# Designing a nanobody against a YCII-related domain-containing protein

The target is a YCII-related domain-containing protein from Streptosporangiaceae.

Target sequence: MRYLVSVIDDKSNPGSTDRQPAISAFNERLIAEGYWVFAGGLADTDAATVIDNRGEQAVFSDGPFVESKEYLAGVWVWEAPDLDVALKLAAEASKVCDRKIEVRPFQ

Starting nanobody, numbered sequentially along the chain: EVQLVESGGGLVQAGGSLGLSCSASGLDFSTKDMGWYRQAPGKQREFVARISIRGRAEYADTVKGRFTISRDNAKNTVYLQMNSLKPEDTAVYYCSSDSRIFENYWGQGTLVTVSS

Here is the predicted structure of the unmutated complex.
């Protein structure tokens, strides 16, 4: 089963230390154990564009679809046998990233 | 191949100012958030500043109000203006492509020494 695993950051506290070595080691473990499907960091939310073409003309708006002090900094896609395994891995990911993690199953 | 090359480091007295620059090649600069980190001897590399592709800046609390990050996409260059320097700002300063949670590209660093 696949899970969207989102790394959540906070605009009021942009972080203080380089987490990259710990995150790289965690990703290597995920790959070796067969959980890793995809990972990617996201640009700042000011790079987002919202497109709404449900009416007669397309509307293009700068920024995220909702203004929030919390935002996605990056995502993983994991393949795991069940939600319990995904949540245990996400608890580790939260310590590794020093960030909140959201886990949402794909349907 | 991606290359990030820092310049502008040197010796400066406390209270002084110094401007750093970082030239980027081998990446699509205008699509990358960029940042500055620093590492003092015996310490972990720490975040200093980052700037989004649209020019929104973020700063570590320890440098806010004293340092200014900026970018010039036409020159593929990111800058760090450092004012009101303190001895605790002494470090090697690294330019990076700031991916937040994944592999950054890193420069080799430029040394800034702030003397009392």
């Amino acid at each position: 089963m696949r899970y969207l695993v989102s790394v959540i950051d906070d605009k009021s506290n942009p972080g203080s230390t380089d987490r990259q070595p710990a995150i790289s080691a965690f990703n290597e473990r995920l790959i070796a154990e067969g959980y890793w499907v995809f990972a990617g960091g996201l640009a700042d939310t000011d790079a987002a564009t919202v497109i709404d073409n449900r009416g007669e003309q397309a509307v293009f708006s700068d920024g995220p679809f909702v203004e929030s002090k919390e935002y996605l900094a990056g995502v993983w896609v994991w393949e795991a046998p069940d939600l319990d395994v995904a949540l245990k891995l996400a608890a580790e990911a939260s310590k590794v990233c020093d960030r909140k993690i959201e886990v949402r199953p794909f349907q | 191949e991606v290359q990030l090359v820092e310049s502008g480091g040197g010796l400066v007295q406390a209270g002084g100012s110094l401007g750093l620059s970082c030239s980027a090649s081998g990446l699509d600069f205008s699509t990358k958030d960029m940042g500055w980190y620093r590492q003092a001897p015996g310490k972990q590399r720490e975040f200093v500043a980052r700037i989004s592709i649209r020019g929104r800046a973020e700063y570590a609390d320890t440098v806010k109000g004293r340092f200014t990050i900026s970018r010039d996409n036409a020159k593929n260059t990111v800058y760090l203006q450092m004012n009101s320097l303190k001895p605790e700002d002494t470090a090697v300063y690294y330019c990076s492509s700031d991916s937040r949670i994944f592999e950054n590209y890193w420069g080799q660093g430029t040394l800034v020494t702030v003397s009392s």

Every structure and binding outcome described here is computed, not measured.

## Round 1: Glu58Arg and Glu103Pro

With Glu58Arg in CDR2 and Glu103Pro in CDR3, the nanobody is predicted to bind more weakly than the starting design, which remains the current lead. Glu58 lies against target Pro14, while Glu103 hydrogen-bonds to target Ser24 and, through its backbone, Gln20. Proline lacks both a polar side chain and an amide hydrogen, a possible liability, but the variant cannot be placed reliably on the target.

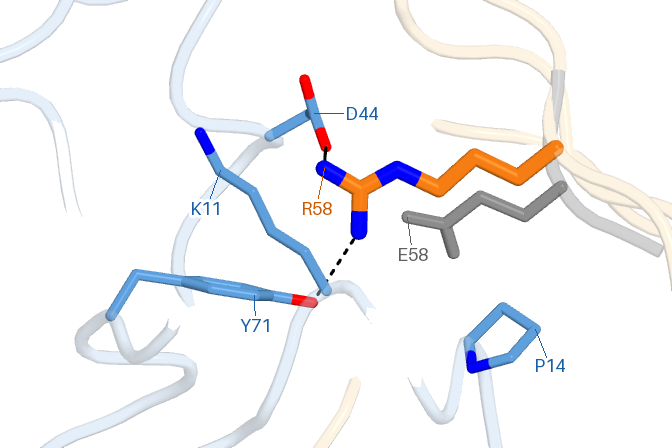
Glu58Arg near target Pro14 and Asp44, with the old side chain gray, the new one orange and target residues blue. In every panel, a dashed line is a polar contact in that particular model; only those that persist from model to model count as bonds in the text.

## Round 2: Ile53Ser and Asn104Trp

Ile53Ser in CDR2 and Asn104Trp in CDR3 are expected to enhance affinity, and both enter the current lead. Asn104 touches only target Gln20, whereas tryptophan also covers Ile23 on the same helix, and binder Trp106 gains a hydrogen bond to Gln20. The added nonpolar contact may outweigh Ser53's looser fit against target Ala47 and several lost polar interactions, although neither mutation is tested alone.

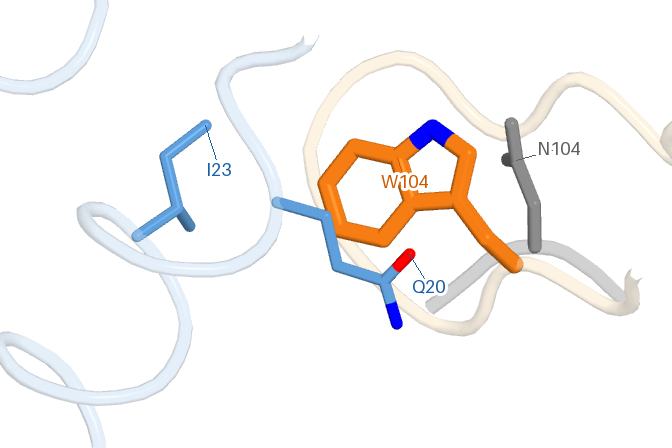
Asn104Trp beside target Gln20 and Ile23.

## Round 3: Ser52Ala and Ser99Thr

Combining Ser52Ala in CDR2 with Ser99Thr in CDR3 is expected to reduce affinity sharply, so neither is kept. Ser52 rests on target Asp44 and hydrogen-bonds to Asp46, which alanine's side chain cannot do. Ser99 only grazes target Gly41. Without a dependable model of the complex, the missing hydroxyl is only a candidate explanation.

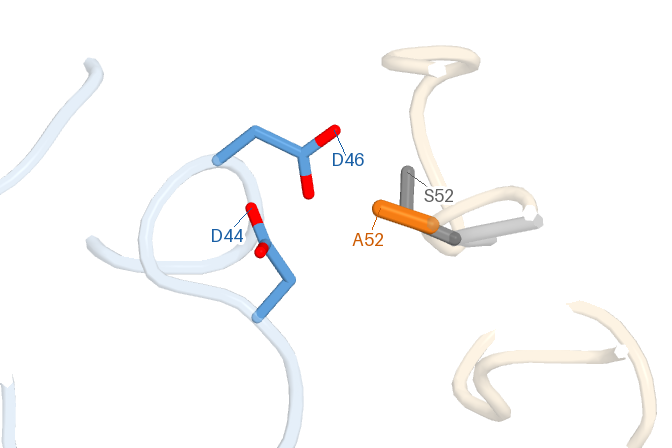
Ser52Ala near target Asp44 and Asp46.

## Round 4: Arg100Ile and Trp104His

The CDR3 pair Arg100Ile and Trp104His is predicted to bind more weakly and is discarded. Arg100 forms a salt bridge with target Asp44, hydrogen-bonds to Tyr71 and contacts Ala73, whereas isoleucine makes only glancing contacts. The smaller His104 keeps target Gln20 but loses Ile23. Both the polar anchoring and the nonpolar coverage shrink, and either could account for the decline.

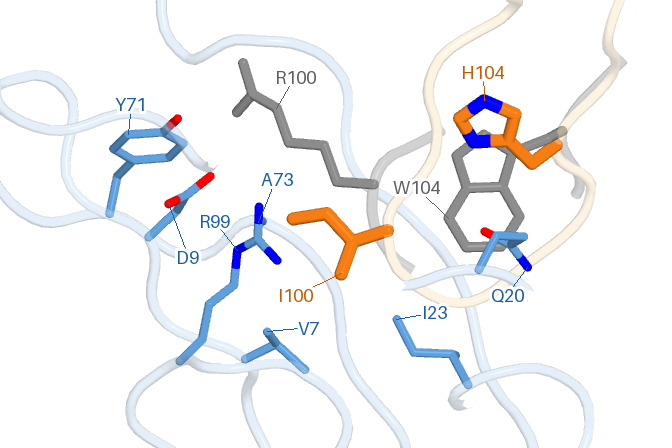
Arg100Ile and Trp104His among target Asp9, Gln20, Ile23, Tyr71 and Ala73.

## Round 5: Arg56Gln and Ile101Leu

Arg56Gln in CDR2 and Ile101Leu in CDR3 are expected to reduce affinity, leaving the current lead unchanged. Neutral glutamine gives up the salt bridge to target Asp44 and merely brushes Asp46. Leucine keeps isoleucine's contact with target Val7 but trades Gly74 for Ala73 and Arg99. Charge pairing or the fit against the target's strands may be responsible.

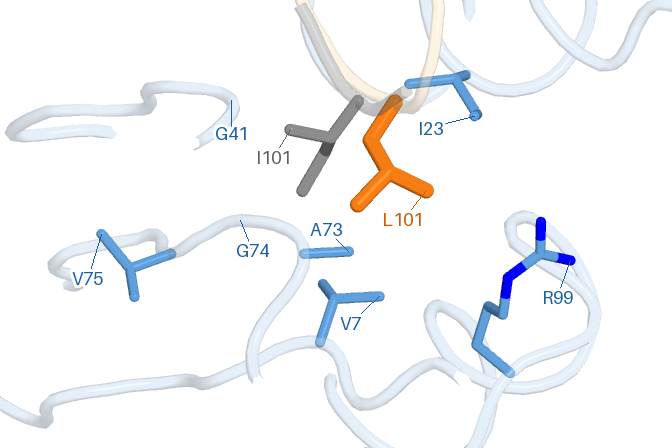
Ile101Leu near target Val7, Ala73, Gly74 and Arg99.

## Round 6: Arg56Lys and Arg100Asn

A variant carrying Arg56Lys and Arg100Asn is predicted to bind much more weakly and is dropped. Both arginines pair with target Asp44 in the current lead. Lysine preserves the charge, but the short, neutral asparagine cannot form a salt bridge. No convincing binding arrangement emerges to distinguish their effects.

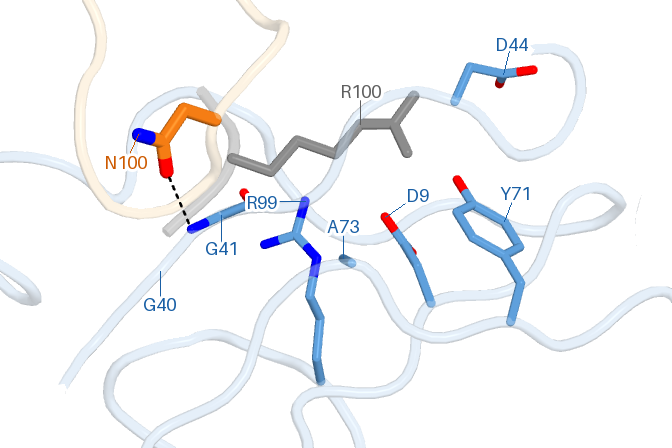
Arg100Asn near target Asp9, Asp44 and Tyr71.

## Round 7: Ser52Phe and Arg100Ser

Ser52Phe with Arg100Ser is expected to reduce affinity greatly, and the current lead stands. Phenylalanine puts a bulky ring where a hydroxyl bonds to target Asp46, while Ser100 lacks the charge and reach that arginine uses at target Asp44 and Tyr71. Both plausibly suit this acidic surface poorly, though the variant's position is uncertain.

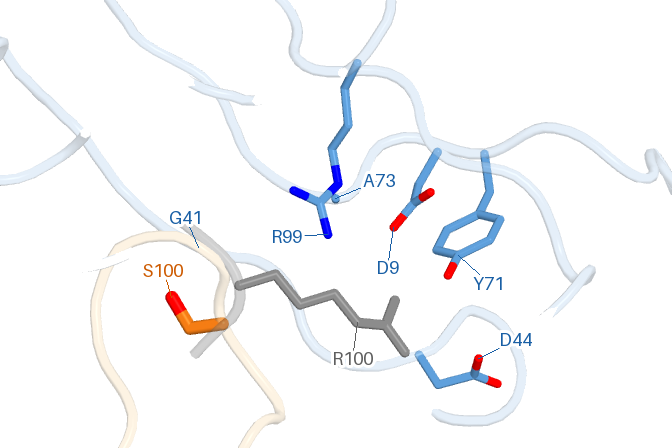
Arg100Ser with target Asp44, Tyr71 and Ala73.

## Round 8: Glu58Tyr and Arg100Gly

With Glu58Tyr and Arg100Gly, the nanobody is predicted to bind far more weakly, so both are set aside. Tyrosine removes a negative charge near target Asp44, but glycine deletes the side chain that pairs with that aspartate and may loosen CDR3. The complex is unresolved, although the repeated losses increasingly implicate Arg100.

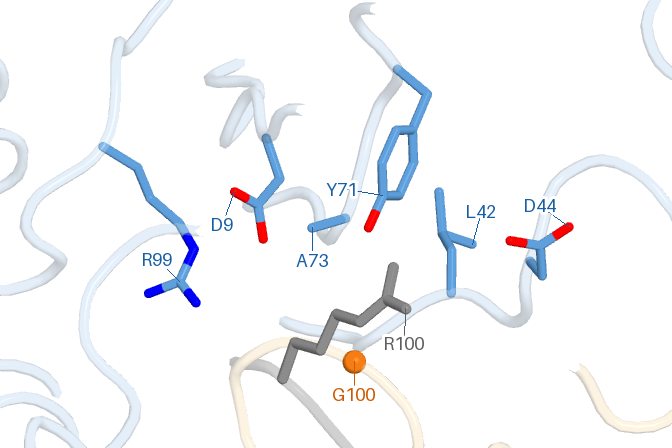
Arg100Gly near target Asp9, Asp44 and Tyr71.

## Round 9: Ser52Arg and Ile101Lys

Ser52Arg and Ile101Lys are expected to reduce affinity severely and are not retained. Arginine could complement target Asp44 and Asp46 but needs much more room than serine. Lysine brings a charge to the nonpolar site at target Val7 and Gly74. Crowding and charge burial are conjectures, since no trustworthy complex is obtained.

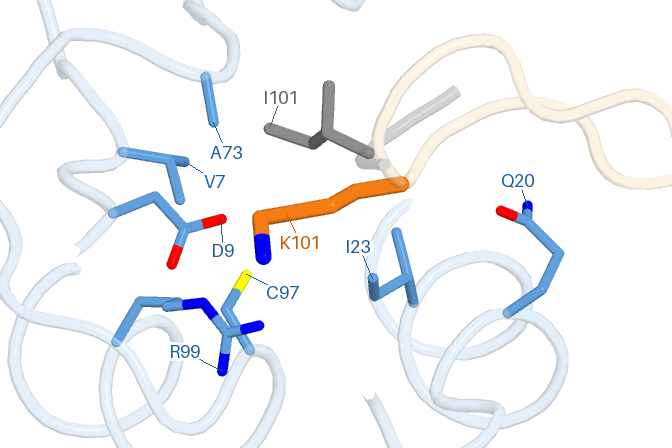
Ile101Lys near target Val7, Ile23 and Ala73.

## Round 10: Arg54Lys and Phe102His

Arg54Lys in CDR2 and Phe102His in CDR3 yield a design predicted to bind more tightly, which becomes the current lead. Lys54 still lies against target Asp46 and Ala47, without arginine's hydrogen bond to the Asp46 backbone. The ring at 102 moves from target Ala39 and Gly40 to Trp36 and Ala39. Neighboring Ile101 gains contacts with target Gly40 and Val75 and a backbone hydrogen bond to Asn27, suggesting a better-seated loop.

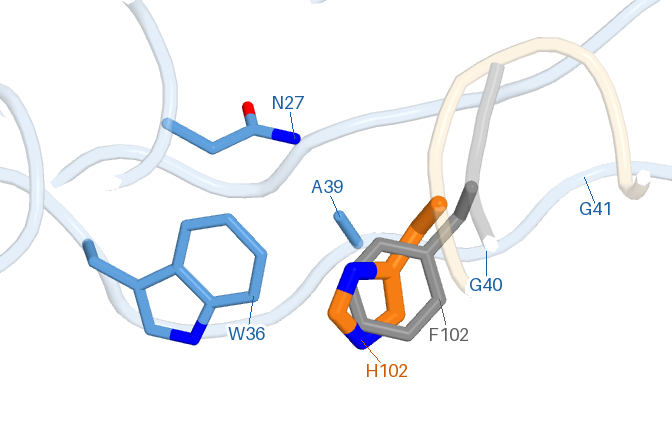
Phe102His among target Asn27, Trp36, Ala39 and Gly40.

## Round 11: His102Phe and Trp104Asn

The reversions His102Phe and Trp104Asn are expected to reduce affinity, so histidine and tryptophan stay. Both restored residues make backbone hydrogen bonds to target Gln20, but their positions lose contact with Trp36 and Ile23. Binder Arg100 and Trp106 also lose hydrogen bonds to target Tyr71 and Gln20, respectively. Broader side-chain coverage appears more valuable than the recovered backbone bonds.

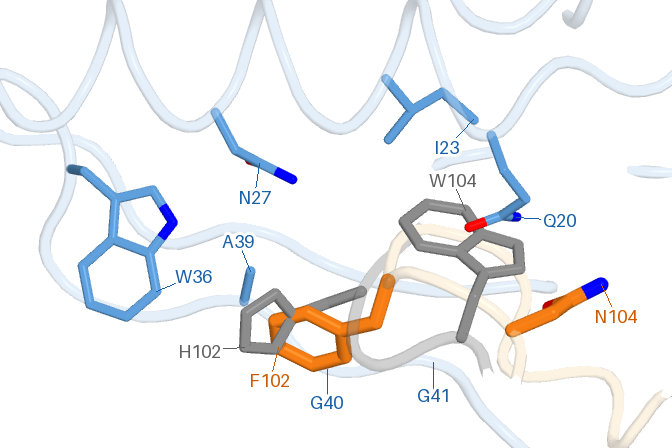
His102Phe and Trp104Asn near target Gln20, Ile23, Trp36 and Ala39.

## Round 12: Asp33Asn and Ile101Leu

Together, Asp33Asn in CDR1 and Ile101Leu give a design predicted to bind much more weakly, and it is abandoned. Asp33 hydrogen-bonds to the backbone of target Asp44. Ile101 now contacts target Val7, Gly40, Gly74, Val75 and Trp76, a fit that leucine's different branching might disturb. With no reliable placement, the contacts cannot explain why such conservative changes cost so much.

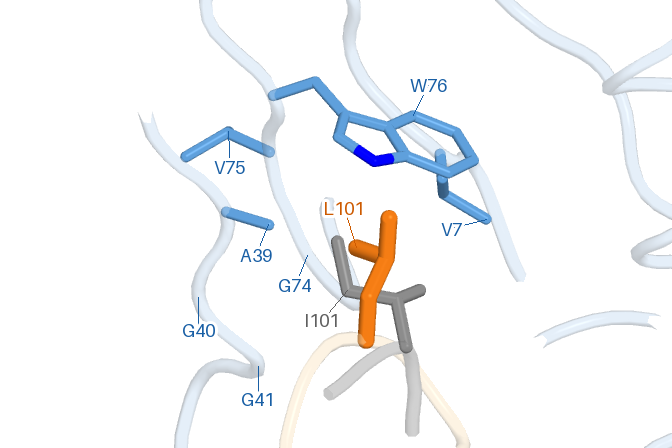
Ile101Leu among target Val7, Gly40, Gly74, Val75 and Trp76.

## Round 13: Lys32Arg and Glu58Pro

Lys32Arg in CDR1 and Glu58Pro are expected to enhance affinity, and the current lead takes both. Neither residue at 32 contacts the target consistently. Proline removes glutamate's charge near target Asp44 and nestles against Pro14, while binder Arg50 gains a hydrogen bond to the Pro14 backbone. Compact packing may matter alongside charge relief, since arginine and tyrosine at 58 both appeared in poorer variants.

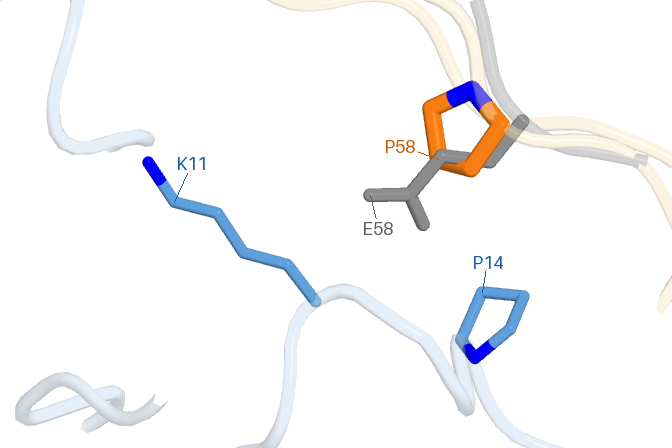
Glu58Pro beside target Lys11 and Pro14.

## Round 14: Asp33Phe and Ser52Leu

Asp33Phe and Ser52Leu are expected to reduce affinity markedly and are rejected. Both nonpolar side chains still touch target Asp44, but the hydrogen bonds to its backbone and to Asp46 disappear. Framework Arg45 and Phe47 also lose backbone bonds to target Asp18 and Ser16, suggesting that the added bulk shifts the whole nanobody.

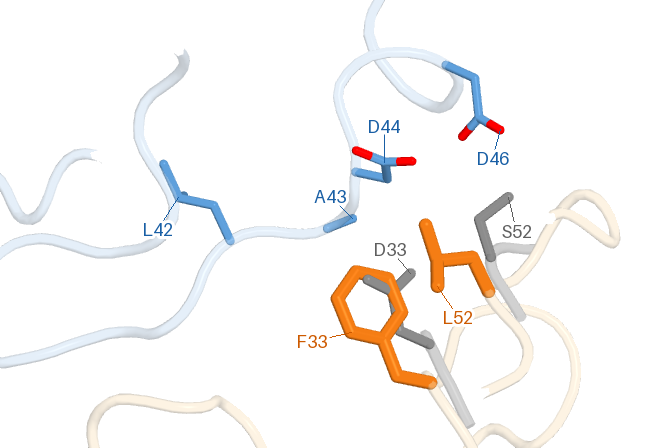
Asp33Phe and Ser52Leu near target Ala43, Asp44 and Asp46.

## Round 15: Arg56Met and Ser99Arg

The Arg56Met and Ser99Arg variant is predicted to bind far more weakly, and the current lead is kept. Methionine preserves contact with target Asp44 but not the salt bridge. The new binder Arg99 adds a backbone hydrogen bond to target Gly41, yet binder Asp33 loses its hold on Ala43 and Asp44. The single new bond apparently cannot offset the disruption around Asp44.

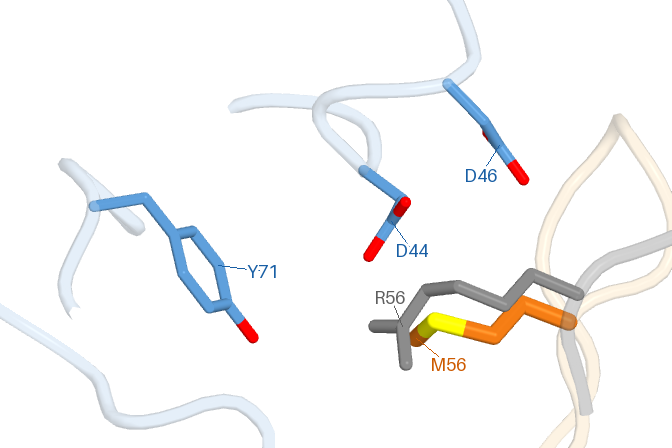
Arg56Met near target Asp44, Asp46 and Tyr71.

## Round 16: Glu103Pro and Trp104Asp

Glu103Pro with Trp104Asp is expected to reduce affinity steeply, so neither is adopted. Position 103 makes no persistent target contact before or after, though proline could constrain the loop. The small, charged Asp104 only skims target Gln20 and abandons Ile23. Binder His102 and Phe47 also lose target Trp36 and Ser16, respectively, consistent with a wider disturbance.

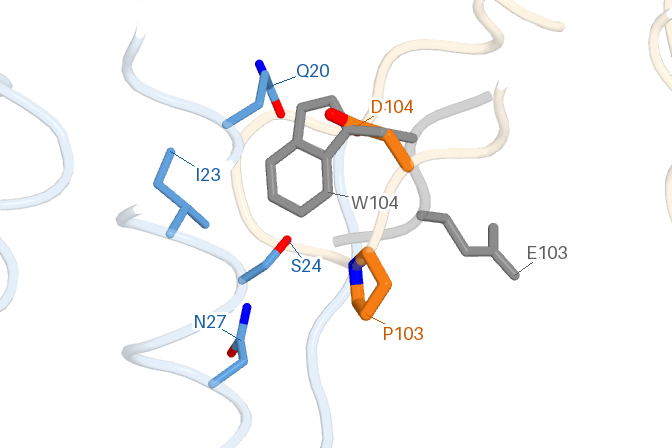
Glu103Pro and Trp104Asp beside target Gln20, Ile23, Ser24 and Asn27.

## Round 17: Arg56Met and Arg100Gln

With Arg56Met and Arg100Gln, the design is predicted to bind more weakly and is not carried forward. Met56 now only brushes the target and forfeits the Asp44 salt bridge. Arg100, which in the current lead pairs with target Asp9 and hydrogen-bonds to Tyr71, becomes a glutamine contacting only Ala73. Losing two charge pairs is the likely cause.

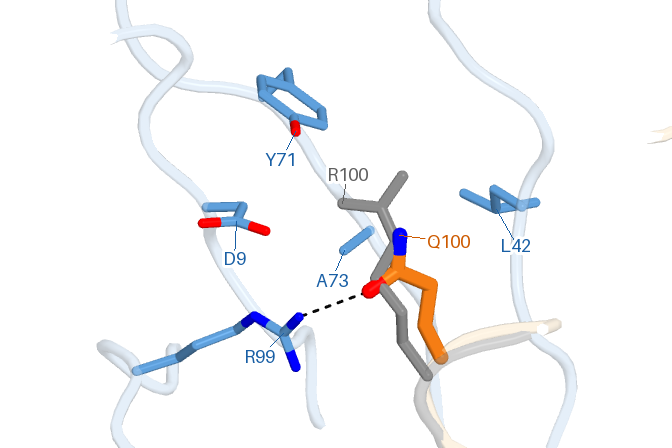
Arg100Gln near target Asp9, Tyr71 and Ala73.

## What the predictions favor

The best design, from round 13, carries Lys32Arg, Ile53Ser, Arg54Lys, Glu58Pro, Phe102His and Asn104Trp. It has a confidently modelled interface and is predicted to bind much more tightly than the starting nanobody.

Final sequence: EVQLVESGGGLVQAGGSLGLSCSASGLDFSTRDMGWYRQAPGKQREFVARISSKGRAPYADTVKGRFTISRDNAKNTVYLQMNSLKPEDTAVYYCSSDSRIHEWYWGQGTLVTVSS

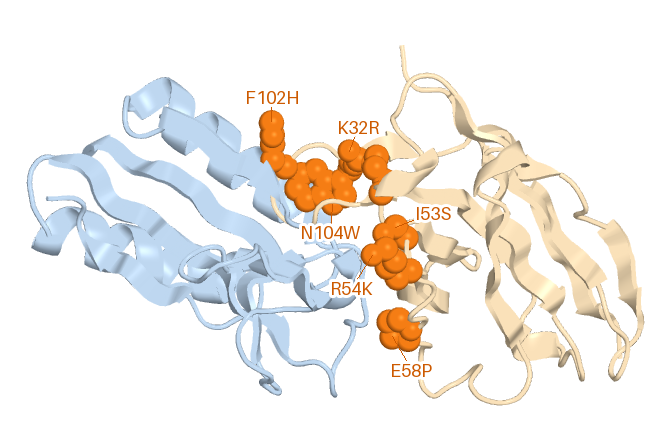
The final complex, with the target pale blue, the binder pale orange and the side chains that differ from the start as orange spheres.

Because mutations come in pairs, individual preferences remain inferences. Around the target's acidic residues, the predictions favor Arg56 and Arg100 for salt bridges to target Asp44 and Asp9, a small Ser52 for bonding to target Asp46, and Asp33 for bonding to the Asp44 backbone.

Elsewhere they favor shape complementarity: branched, nonpolar Ile101 against the target's strands, His102 against target Trp36 and Ala39, a large aromatic Trp104 over target Gln20 and Ile23, and compact Pro58 against target Pro14. Framework Arg45, Phe47 and Trp106, never mutated here, extend the interface along target Pro14 to Gln20.

The predictions argue against neutralizing Arg56 or Arg100, replacing Asp33 or Ser52, enlarging Ser99, putting leucine or lysine at 101, introducing proline at 103 and shrinking Trp104.